# An antibody Fv against an ArsR/SmtB metalloregulator

The starting design is an antibody Fv that sits across two helices and the connecting loop of an ArsR/SmtB family metalloregulatory transcription factor from Actinomycetota. All structures and outcomes here come from computational prediction, not measurement.

Target sequence: MSLMDVALCCPPVTDAVLDEDQAAELSGLLKALADPVRIRLVSLLAAAPNGELCACDLPELLDRAQPTVSHHLSQLTKAGIVEREQRGKWAWFRLRPEQLSAVCVALGGSAICGPDGAPQSGDPSRSGS

Starting design: VH: EVQLVQSGAEVKKPGASVKVSCKASGYTFTNSRMYWVRQAPGQGLEWIGEIDPESRATNFNEKFKSRATLTVDTSTSTAYLELSSLRSEDTAVYYCARGNGMAYWGQGTLVTVSS VL: DIQMTQSPSSLSASVGDRVTITCKASQNISKFLAWFQQKPGKAPKGLIYSASNLVSGVPSRFSGSGSGTDFTLTISSLQPEDFATYYCQQQHGGTKTFGQGTKVEIK

Here is the predicted structure of the unmutated complex.
Amino acid sequence: MSLMDVALCCPPVTDAVLDEDQAAELSGLLKALADPVRIRLVSLLAAAPNGELCACDLPELLDRAQPTVSHHLSQLTKAGIVEREQRGKWAWFRLRPEQLSAVCVALGGSAICGPDGAPQSGDPSRSGS
Amino acid sequence: EVQLVQSGAEVKKPGASVKVSCKASGYTFTNSRMYWVRQAPGQGLEWIGEIDPESRATNFNEKFKSRATLTVDTSTSTAYLELSSLRSEDTAVYYCARGNGMAYWGQGTLVTVSS
Amino acid sequence: DIQMTQSPSSLSASVGDRVTITCKASQNISKFLAWFQQKPGKAPKGLIYSASNLVSGVPSRFSGSGSGTDFTLTISSLQPEDFATYYCQQQHGGTKTFGQGTKVEIK
């Protein structure tokens, strides 16, 4: 699989019937995000001033123990939602925004999850459907 | 509202152990760590350790690591500090606390260690 | 270990005064600093976490600032209920260390 094609596992679920492999892949991404701690981790990483956070800071930001945080980070890393880089004693984490965009597109379609987030103007041919 | 209600005062002899309880209400017990802090008479505050009630993972001030045990009972939303091998310098008010920055504190439990 | 030094150790002030208390860390603790208030015979209560975030229910006359090693608690207009001892605490890297406290007394 090319890194240039890390985008979508699947067409939007509202546009086409997913096959078993596509449903399993999307389900894996959704399961990785389906946890309050992991949603908060994604939110913290998205808001980080430099786009990254040290694992050493996350227990205080989440008010959770380091092993708890490390477990959730591992689940996000395995799903490809965050990237991990070891820097001496501590790992640093960055959000992979293209993976979140892929989940957004799969659930909501390109019209909702475009590059700027703005709603697209209606296409006359689509409104005639 | 958040409430942390601690067990009553204790008097102990040197060498004994004490177990202080902290019953939590007004929030989801497993969503944040529980912290333990003590204050000797006329002194400042000293952090003992903390526990994550979901995973039971603990973290201790090295000073207390060999003598302190932190546990929780999630069915009753209660945290416990047990401190063993007590000495007179362990005489203090013991507090539980929770929330970001230890925002909410129990009323304190006086433990007196005297021969 | 990270050492926390508060200044001043005590101060006298009148109702309505602006009060500033500082806290200095022996090394960079980022923004992981909290402030607490303790009145005699009472448990402490949290005022500020992460250097500048006000705990819910704390009056807006309290504010915090700083990052790295130098932090400040400010009370913009001191009220009678604010006469107490104030503590800072670093929360960086898994350890927690309190400052020695600052007693704010009525003048």
């Amino acid at each position: 699989m090319s890194l240039m094609d890390v985008a979508l596992c699947c067409p939007p679920v509202t546009d086409a019937v997913l096959d078993e492999d596509q449903a399993a892949e999307l389900s894996g991404l959704l399961k990785a995000l389906a946890d309050p701690v992991r949603i908060r981790l994604v939110s913290l990483l998205a808001a980080a001033p430099n786009g990254e956070l040290c694992a050493c800071d996350l227990p205080e930001l989440l008010d959770r123990a380091q092993p708890t945080v490390s477990h959730h980070l591992s689940q996000l890393t395995k799903a490809g939602i965050v990237e991990r880089e070891q820097r001496g004693k501590w790992a640093w984490f960055r959000l992979r925004p293209e993976q979140l965009s892929a989940v957004c597109v799969a659930l909501g379609g390109s019209a909702i999850c475009g590059p700027d987030g703005a709603p697209q103007s209606g296409d006359p041919s689509r409104s005639g459907s | 509202e958040v409430q942390l209600v601690q067990s009553g005062a204790e008097v102990k002899k040197p060498g004994a152990s004490v177990k202080v309880s902290c019953k939590a209400s007004g929030y989801t017990f497993t969503n944040s760590r529980m912290y333990w802090v003590r204050q000797a008479p006329g002194q400042g505050l000293e952090w003992i350790g903390e526990i994550d009630p979901e995973s039971r993972a603990t973290n201790f001030n090295e000073k207390f690591k060999s003598r302190a045990t932190l546990t929780v009972d999630t069915s009753t939303s209660t945290a416990y500090l047990e401190l063993s091998s007590l000495r007179s310098e362990d005489t203090a008010v013991y507090y539980c606390a929770r929330g970001n920055g230890m925002a909410y504190w129990g009323q304190g439990t006086l433990v007196t260690v005297s021969s | 270990d990270i050492q926390m030094t508060q200044s001043p150790s005590s101060l006298s002030a009148s109702v309505g005064d602006r009060v500033t208390i500082t806290c200095k860390a022996s090394q960079n603790i980022s923004k992981f600093l909290a402030w607490f208030q303790q009145k005699p015979g009472k448990a402490p209560k949290g005022l500020i976490y992460s250097a500048s975030n006000l705990v819910s229910g704390v009056p807006s006359r309290f504010s915090g600032s700083g990052s790295g090693t130098d932090f400040t608690l400010t009370i913009s207009s001191l009220q009678p209920e604010d006469f107490a001892t104030y503590y800072c605490q670093q929360q960086h890297g898994g350890t927690k260390t309190f400052g020695q406290g600052t007693k704010v007394e009525i003048k």

Numbering is sequential along each chain, and residues marked heavy or light belong to the antibody. Heavy CDR-H1 meets target Glu60, Asp63 and Arg64, while CDR-H2 follows the target from Arg64 to Thr68. The light chain lies against the helix bearing target Asp57, Glu60 and Leu61.

## The heavy chain at the target loop

What happens with tryptophan in place of heavy Tyr35, in CDR-H1? The edit is predicted to weaken binding. The tyrosine hydrogen-bonds to target Asp63, and a bulkier ring without the hydroxyl may be unable to do so. The variant cannot be positioned reliably, so its contacts are unknown.

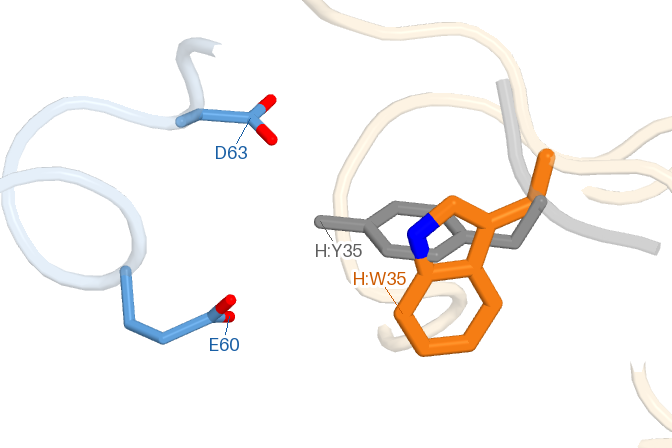
Tryptophan (orange) in place of heavy Tyr35 (gray), with target Glu60 and Asp63 (blue). Here and below, any dashes link polar atoms that lie close in one sampled model; the text follows the consensus of the predictions, so the two can differ.

How does glutamine in place of heavy Asp52, in CDR-H2, fare? It is predicted to destabilize the complex greatly. The aspartate forms a salt bridge with target Arg64 and hydrogen-bonds to target Thr68 and the backbone of target Ala65. No dependable structure emerges with glutamine, which is probably a poor fit for being both longer and uncharged.

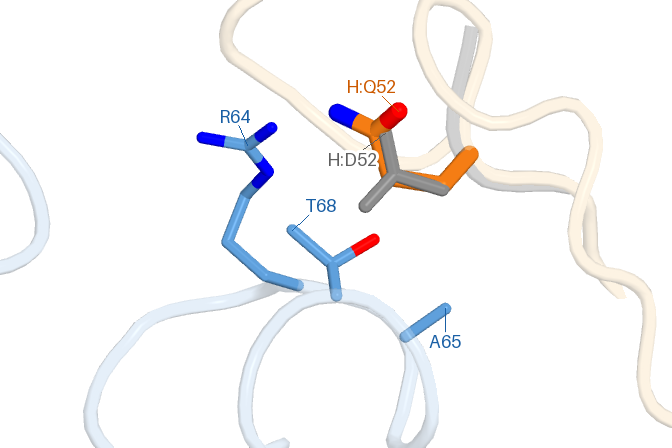
Glutamine in place of heavy Asp52, laid onto the earlier design's pose, with target Arg64, Ala65 and Thr68.

What about phenylalanine in place of heavy Asp52? Predicted binding is again far weaker than in the starting design. The variant's placement is uncertain, but a large nonpolar ring can supply neither the aspartate's charge nor its hydrogen bonds, a likely reason for the loss.

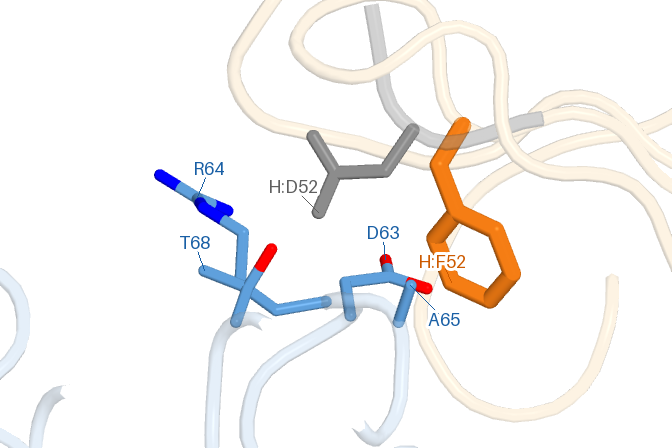
Phenylalanine in place of heavy Asp52, with target Asp63, Arg64, Ala65 and Thr68.

What does threonine in place of heavy Tyr35 do? This trial is predicted to destabilize the complex, and it yields no trustworthy arrangement of the partners. Threonine keeps a hydroxyl, but presumably holds it too near the backbone to reach target Asp63.

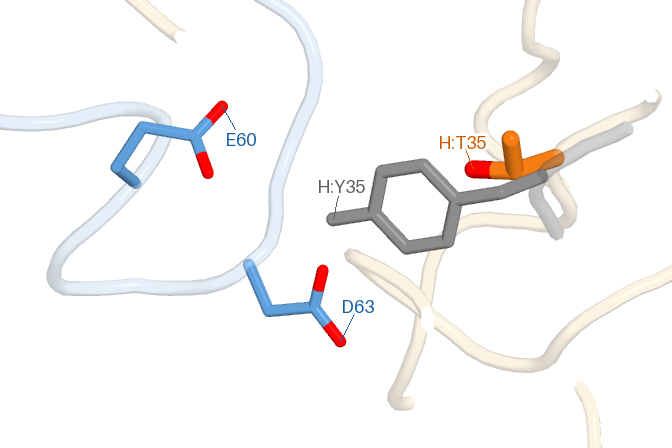
Threonine in place of heavy Tyr35, with target Glu60 and Asp63.

## The light chain along the acidic helix

What follows from lysine in place of light Ser30, in CDR-L1? The edit is predicted to strengthen binding and is carried forward. The serine has no consistent partner on the target, whereas the lysine forms a salt bridge with target Asp57. Its length and positive charge appear to extend the interface.

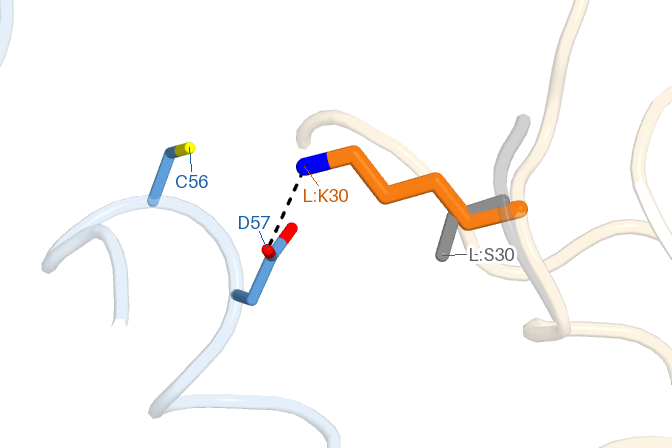
Lysine in place of light Ser30, with target Cys56 and Asp57.

How does the complex respond to arginine in place of light Gln91, in CDR-L3? It is predicted to become more stable, and the arginine joins light Lys30 in the best design so far. Glutamine only grazes target Glu60, while arginine rests against it and forms a salt bridge. Light Lys96 gives up its own bridge to that glutamate, but heavy Glu50 is no longer close to it either, which may ease repulsion.

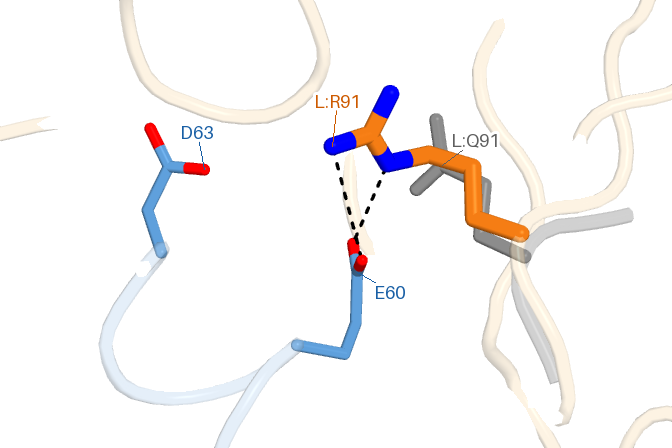
Arginine in place of light Gln91, with target Glu60 and Asp63.

## The target loop and its flanking helices

What comes of pairing threonine in place of heavy Arg33, in CDR-H1, with aspartate in place of heavy Glu54, in CDR-H2? Together they are predicted to weaken binding sharply. Threonine still touches target Asp63 but lacks the arginine's salt bridges to target Glu60 and Asp63. The shorter aspartate keeps the bridge to target Arg64 but loses a hydrogen bond that the glutamate now makes to target His72. The loss cannot be assigned to either edit alone.

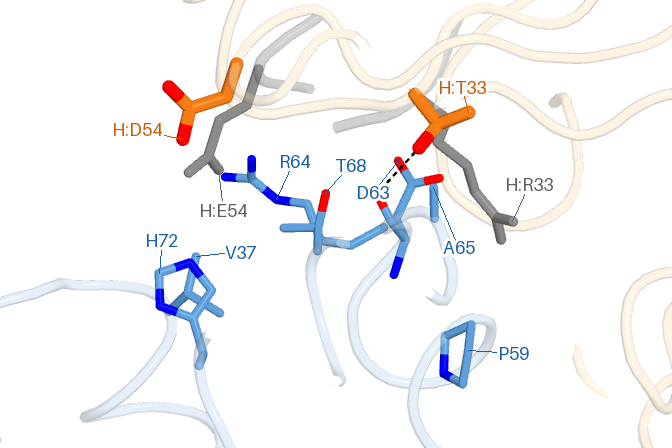
Threonine in place of heavy Arg33 and aspartate in place of heavy Glu54, with target residues including Pro59, Asp63, Arg64 and His72.

What is the effect of leucine in place of heavy Glu54? Modelled binding weakens. Leucine still lies against target Arg64, but the salt bridge to it and the hydrogen bond to target His72 disappear. A new backbone hydrogen bond from heavy Asn31 to target Arg64 apparently cannot make up for them.

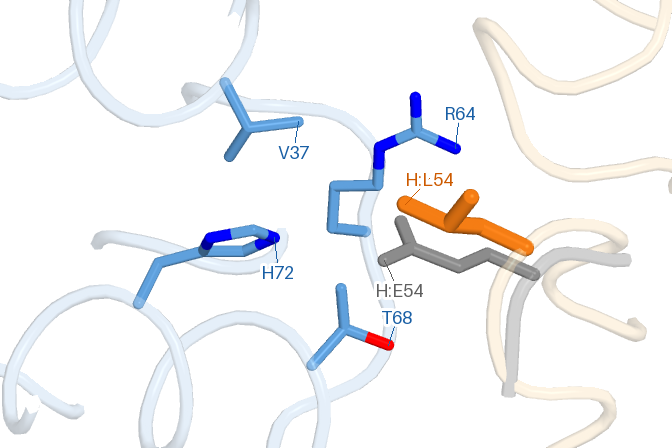
Leucine in place of heavy Glu54, with target Val37, Arg64, Thr68 and His72.

And tyrosine in place of neighbouring heavy Ser55? This edit is predicted to destabilize the complex. Tyrosine trades the serine's hydrogen bond to target Thr68 for one to target His71, and presses against both residues. Heavy Glu54 also ends up near the like charge of target Asp35, so the ring's bulk may cost more than its contacts return.

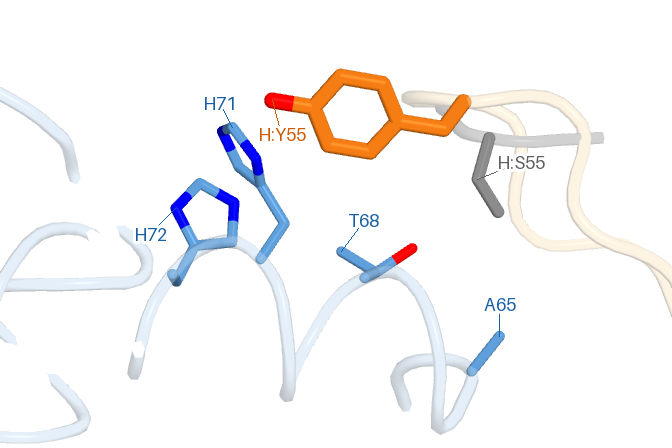
Tyrosine in place of heavy Ser55, with target Ala65, Thr68, His71 and His72.

How does asparagine in place of light Arg91 compare with the best design so far? It is predicted to weaken binding. Asparagine touches target Glu60 without a salt bridge. Light Lys96 resumes its bridge to that residue and heavy Glu50 is again close to it, suggesting that the arginine serves this acidic patch better.

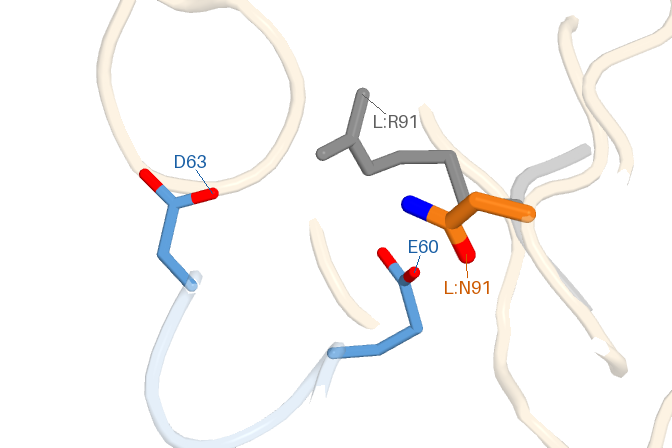
Asparagine in place of light Arg91, with target Glu60 and Asp63.

What does aspartate in place of heavy Ser55 bring? The predicted complex is less stable. Like serine, aspartate hydrogen-bonds to target Thr68, and it also reaches that residue's backbone, so the contacts do not explain the result. Another negative charge beside heavy Asp52 and Glu54 may be costly.

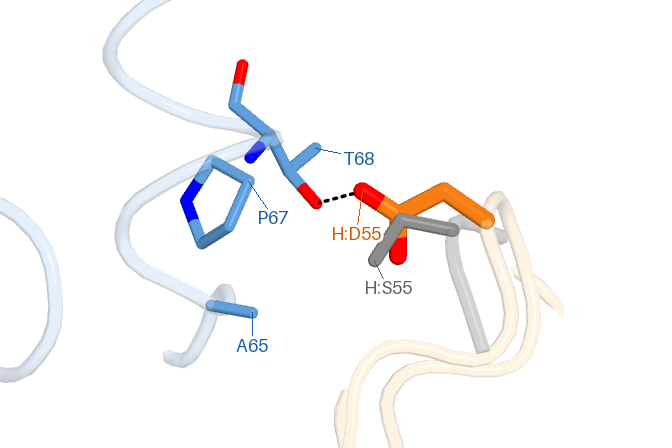
Aspartate in place of heavy Ser55, with target Ala65, Pro67 and Thr68.

What happens with lysine in place of heavy Asp52? Binding is predicted to be much weaker, and the model cannot settle on how the partners meet. Lysine would put a positive charge where the aspartate pairs with target Arg64, and probably disrupts the hydrogen bonds to target Ala65 and Thr68 too.

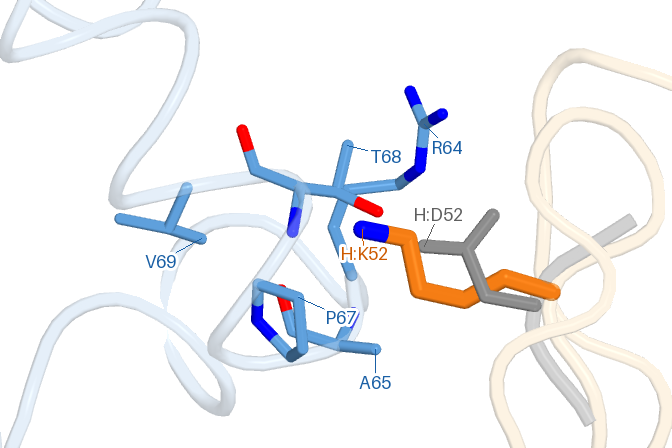
Lysine in place of heavy Asp52, laid onto the earlier design's pose, with target Arg64, Ala65, Pro67, Thr68 and Val69.

## CDR-H1 and CDR-L1

How does histidine in place of heavy Arg33 fare? It is predicted to destabilize the complex. Histidine hydrogen-bonds to target Asp63 and stays against target Arg64, but loses the salt bridges to target Glu60 and Asp63 and the hydrogen bond to the backbone of target Pro59. Removing a positive charge here without replacing it is a plausible cause.

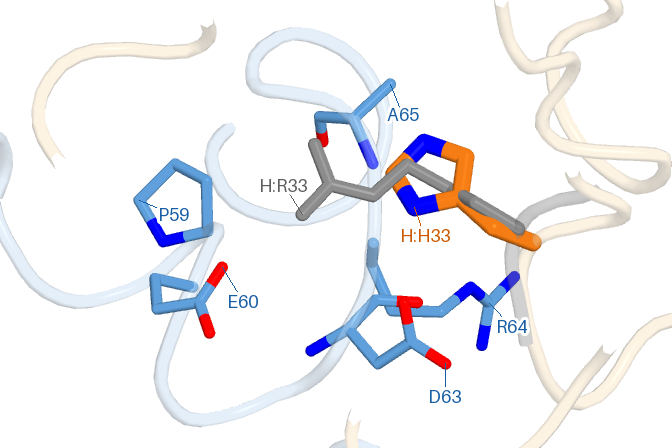
Histidine in place of heavy Arg33, with target Pro59, Glu60, Asp63, Arg64 and Ala65.

What about tryptophan in place of heavy Thr30? Predicted binding stays about the same, and the edit is not kept. Either residue hydrogen-bonds to target Arg64 through its own backbone, which may be why the side chain matters little.

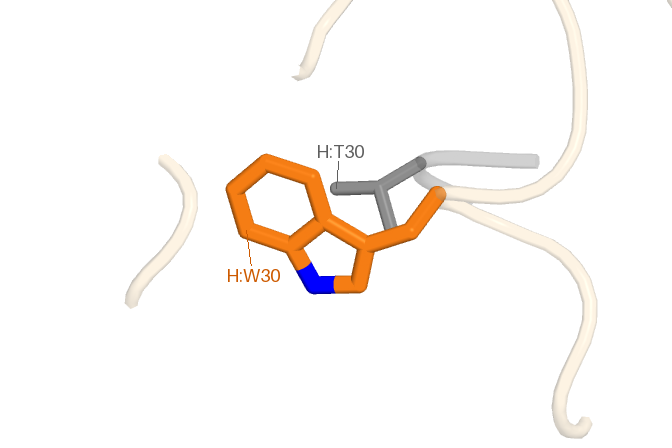
Tryptophan in place of heavy Thr30, with no target residue near enough to be drawn.

What results from glutamine in place of heavy Arg33 together with lysine in place of heavy Tyr35? The pair is predicted to strengthen binding, and both edits enter the best design so far. Glutamine gives up the arginine's salt bridges, but hydrogen-bonds to target Asp63 and stays against target Arg64. Lysine replaces the tyrosine's hydrogen bond to target Asp63 with a salt bridge. The positive charge thus seems to move to another useful position, although neither edit is tested alone.

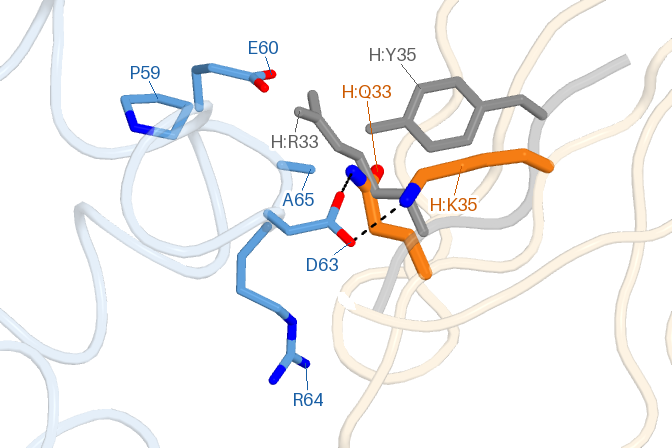
Glutamine in place of heavy Arg33 and lysine in place of heavy Tyr35, with target Pro59, Glu60, Asp63, Arg64 and Ala65.

What does glutamate in place of heavy Ser32 do? The predicted stability of the complex hardly changes, so serine stays. Both residues merely brush target Arg64. Elsewhere, light Phe32 loses contact with target Asp57 and light Arg91 lets go of target Glu60, while light Lys30 and His92 take up that glutamate, perhaps evening out the exchange.

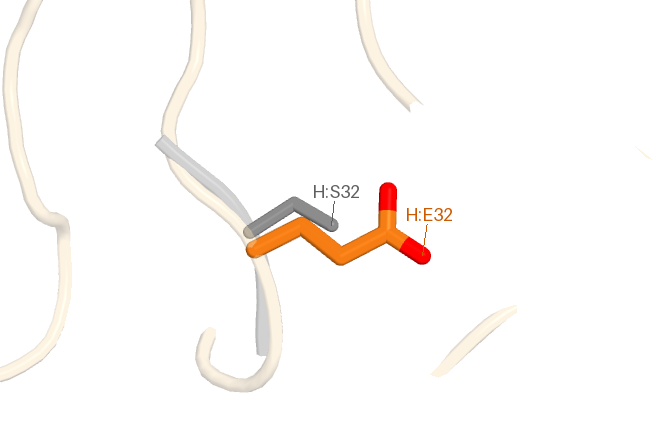
Glutamate in place of heavy Ser32, with no target residue close enough to appear.

How does tryptophan in place of light Phe32, in CDR-L1, turn out? It leaves predicted binding essentially unchanged and is not carried forward. Both rings lie against target Asp57, Glu60 and Leu61, and tryptophan adds a hydrogen bond to that aspartate. Shifts in the heavy chain, including loss of the side-chain hydrogen bond from heavy Gln33 to target Asp63, may offset the gain.

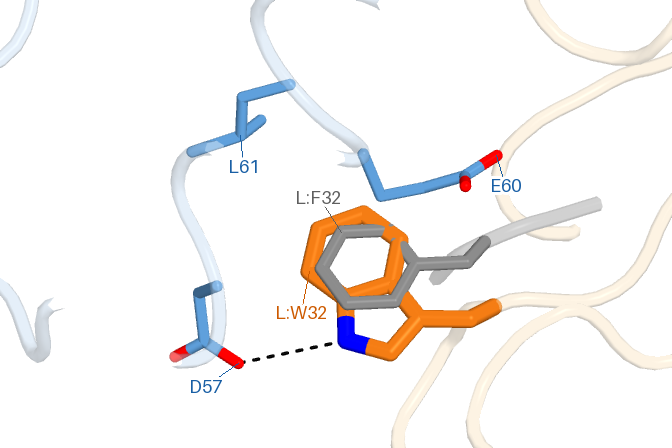
Tryptophan in place of light Phe32, with target Asp57, Glu60 and Leu61.

## The whole interface

The best design overall carries light Lys30, light Arg91, heavy Gln33 and heavy Lys35. It is predicted to bind far more strongly than the starting design, and its interface is modelled with confidence.

Final design: VH: EVQLVQSGAEVKKPGASVKVSCKASGYTFTNSQMKWVRQAPGQGLEWIGEIDPESRATNFNEKFKSRATLTVDTSTSTAYLELSSLRSEDTAVYYCARGNGMAYWGQGTLVTVSS VL: DIQMTQSPSSLSASVGDRVTITCKASQNIKKFLAWFQQKPGKAPKGLIYSASNLVSGVPSRFSGSGSGTDFTLTISSLQPEDFATYYCQQRHGGTKTFGQGTKVEIK

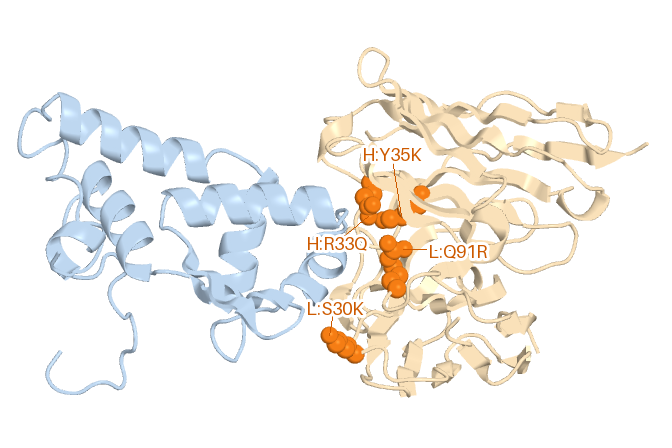
The whole final complex, with the target pale blue, the binder pale orange and the side chains that differ from the start as orange spheres.

The predictions favor long, positively charged side chains facing the target's acidic patch: light Lys30 at target Asp57, light Arg91 at target Glu60 and Asp63, and heavy Lys35 at target Asp63. Neutral, polar heavy Gln33 works in company with that lysine. An aromatic ring at light position 32 covers the target helix, with phenylalanine and tryptophan serving about equally.

Around target Arg64, the preferred charge reverses. The predictions favor aspartate at heavy position 52 for target Arg64, Ala65 and Thr68, glutamate at heavy 54 to span target Arg64 and His72, and a small, neutral serine at heavy 55 for target Thr68.

They argue against replacing heavy Asp52, making heavy 54 nonpolar, putting a bulky or acidic residue at heavy 55, and removing a positive charge from the acidic patch's partners without supplying another. Tryptophan and threonine are disfavored at heavy 35, and the larger side chains tried at heavy 30 and 32 offer no predicted gain.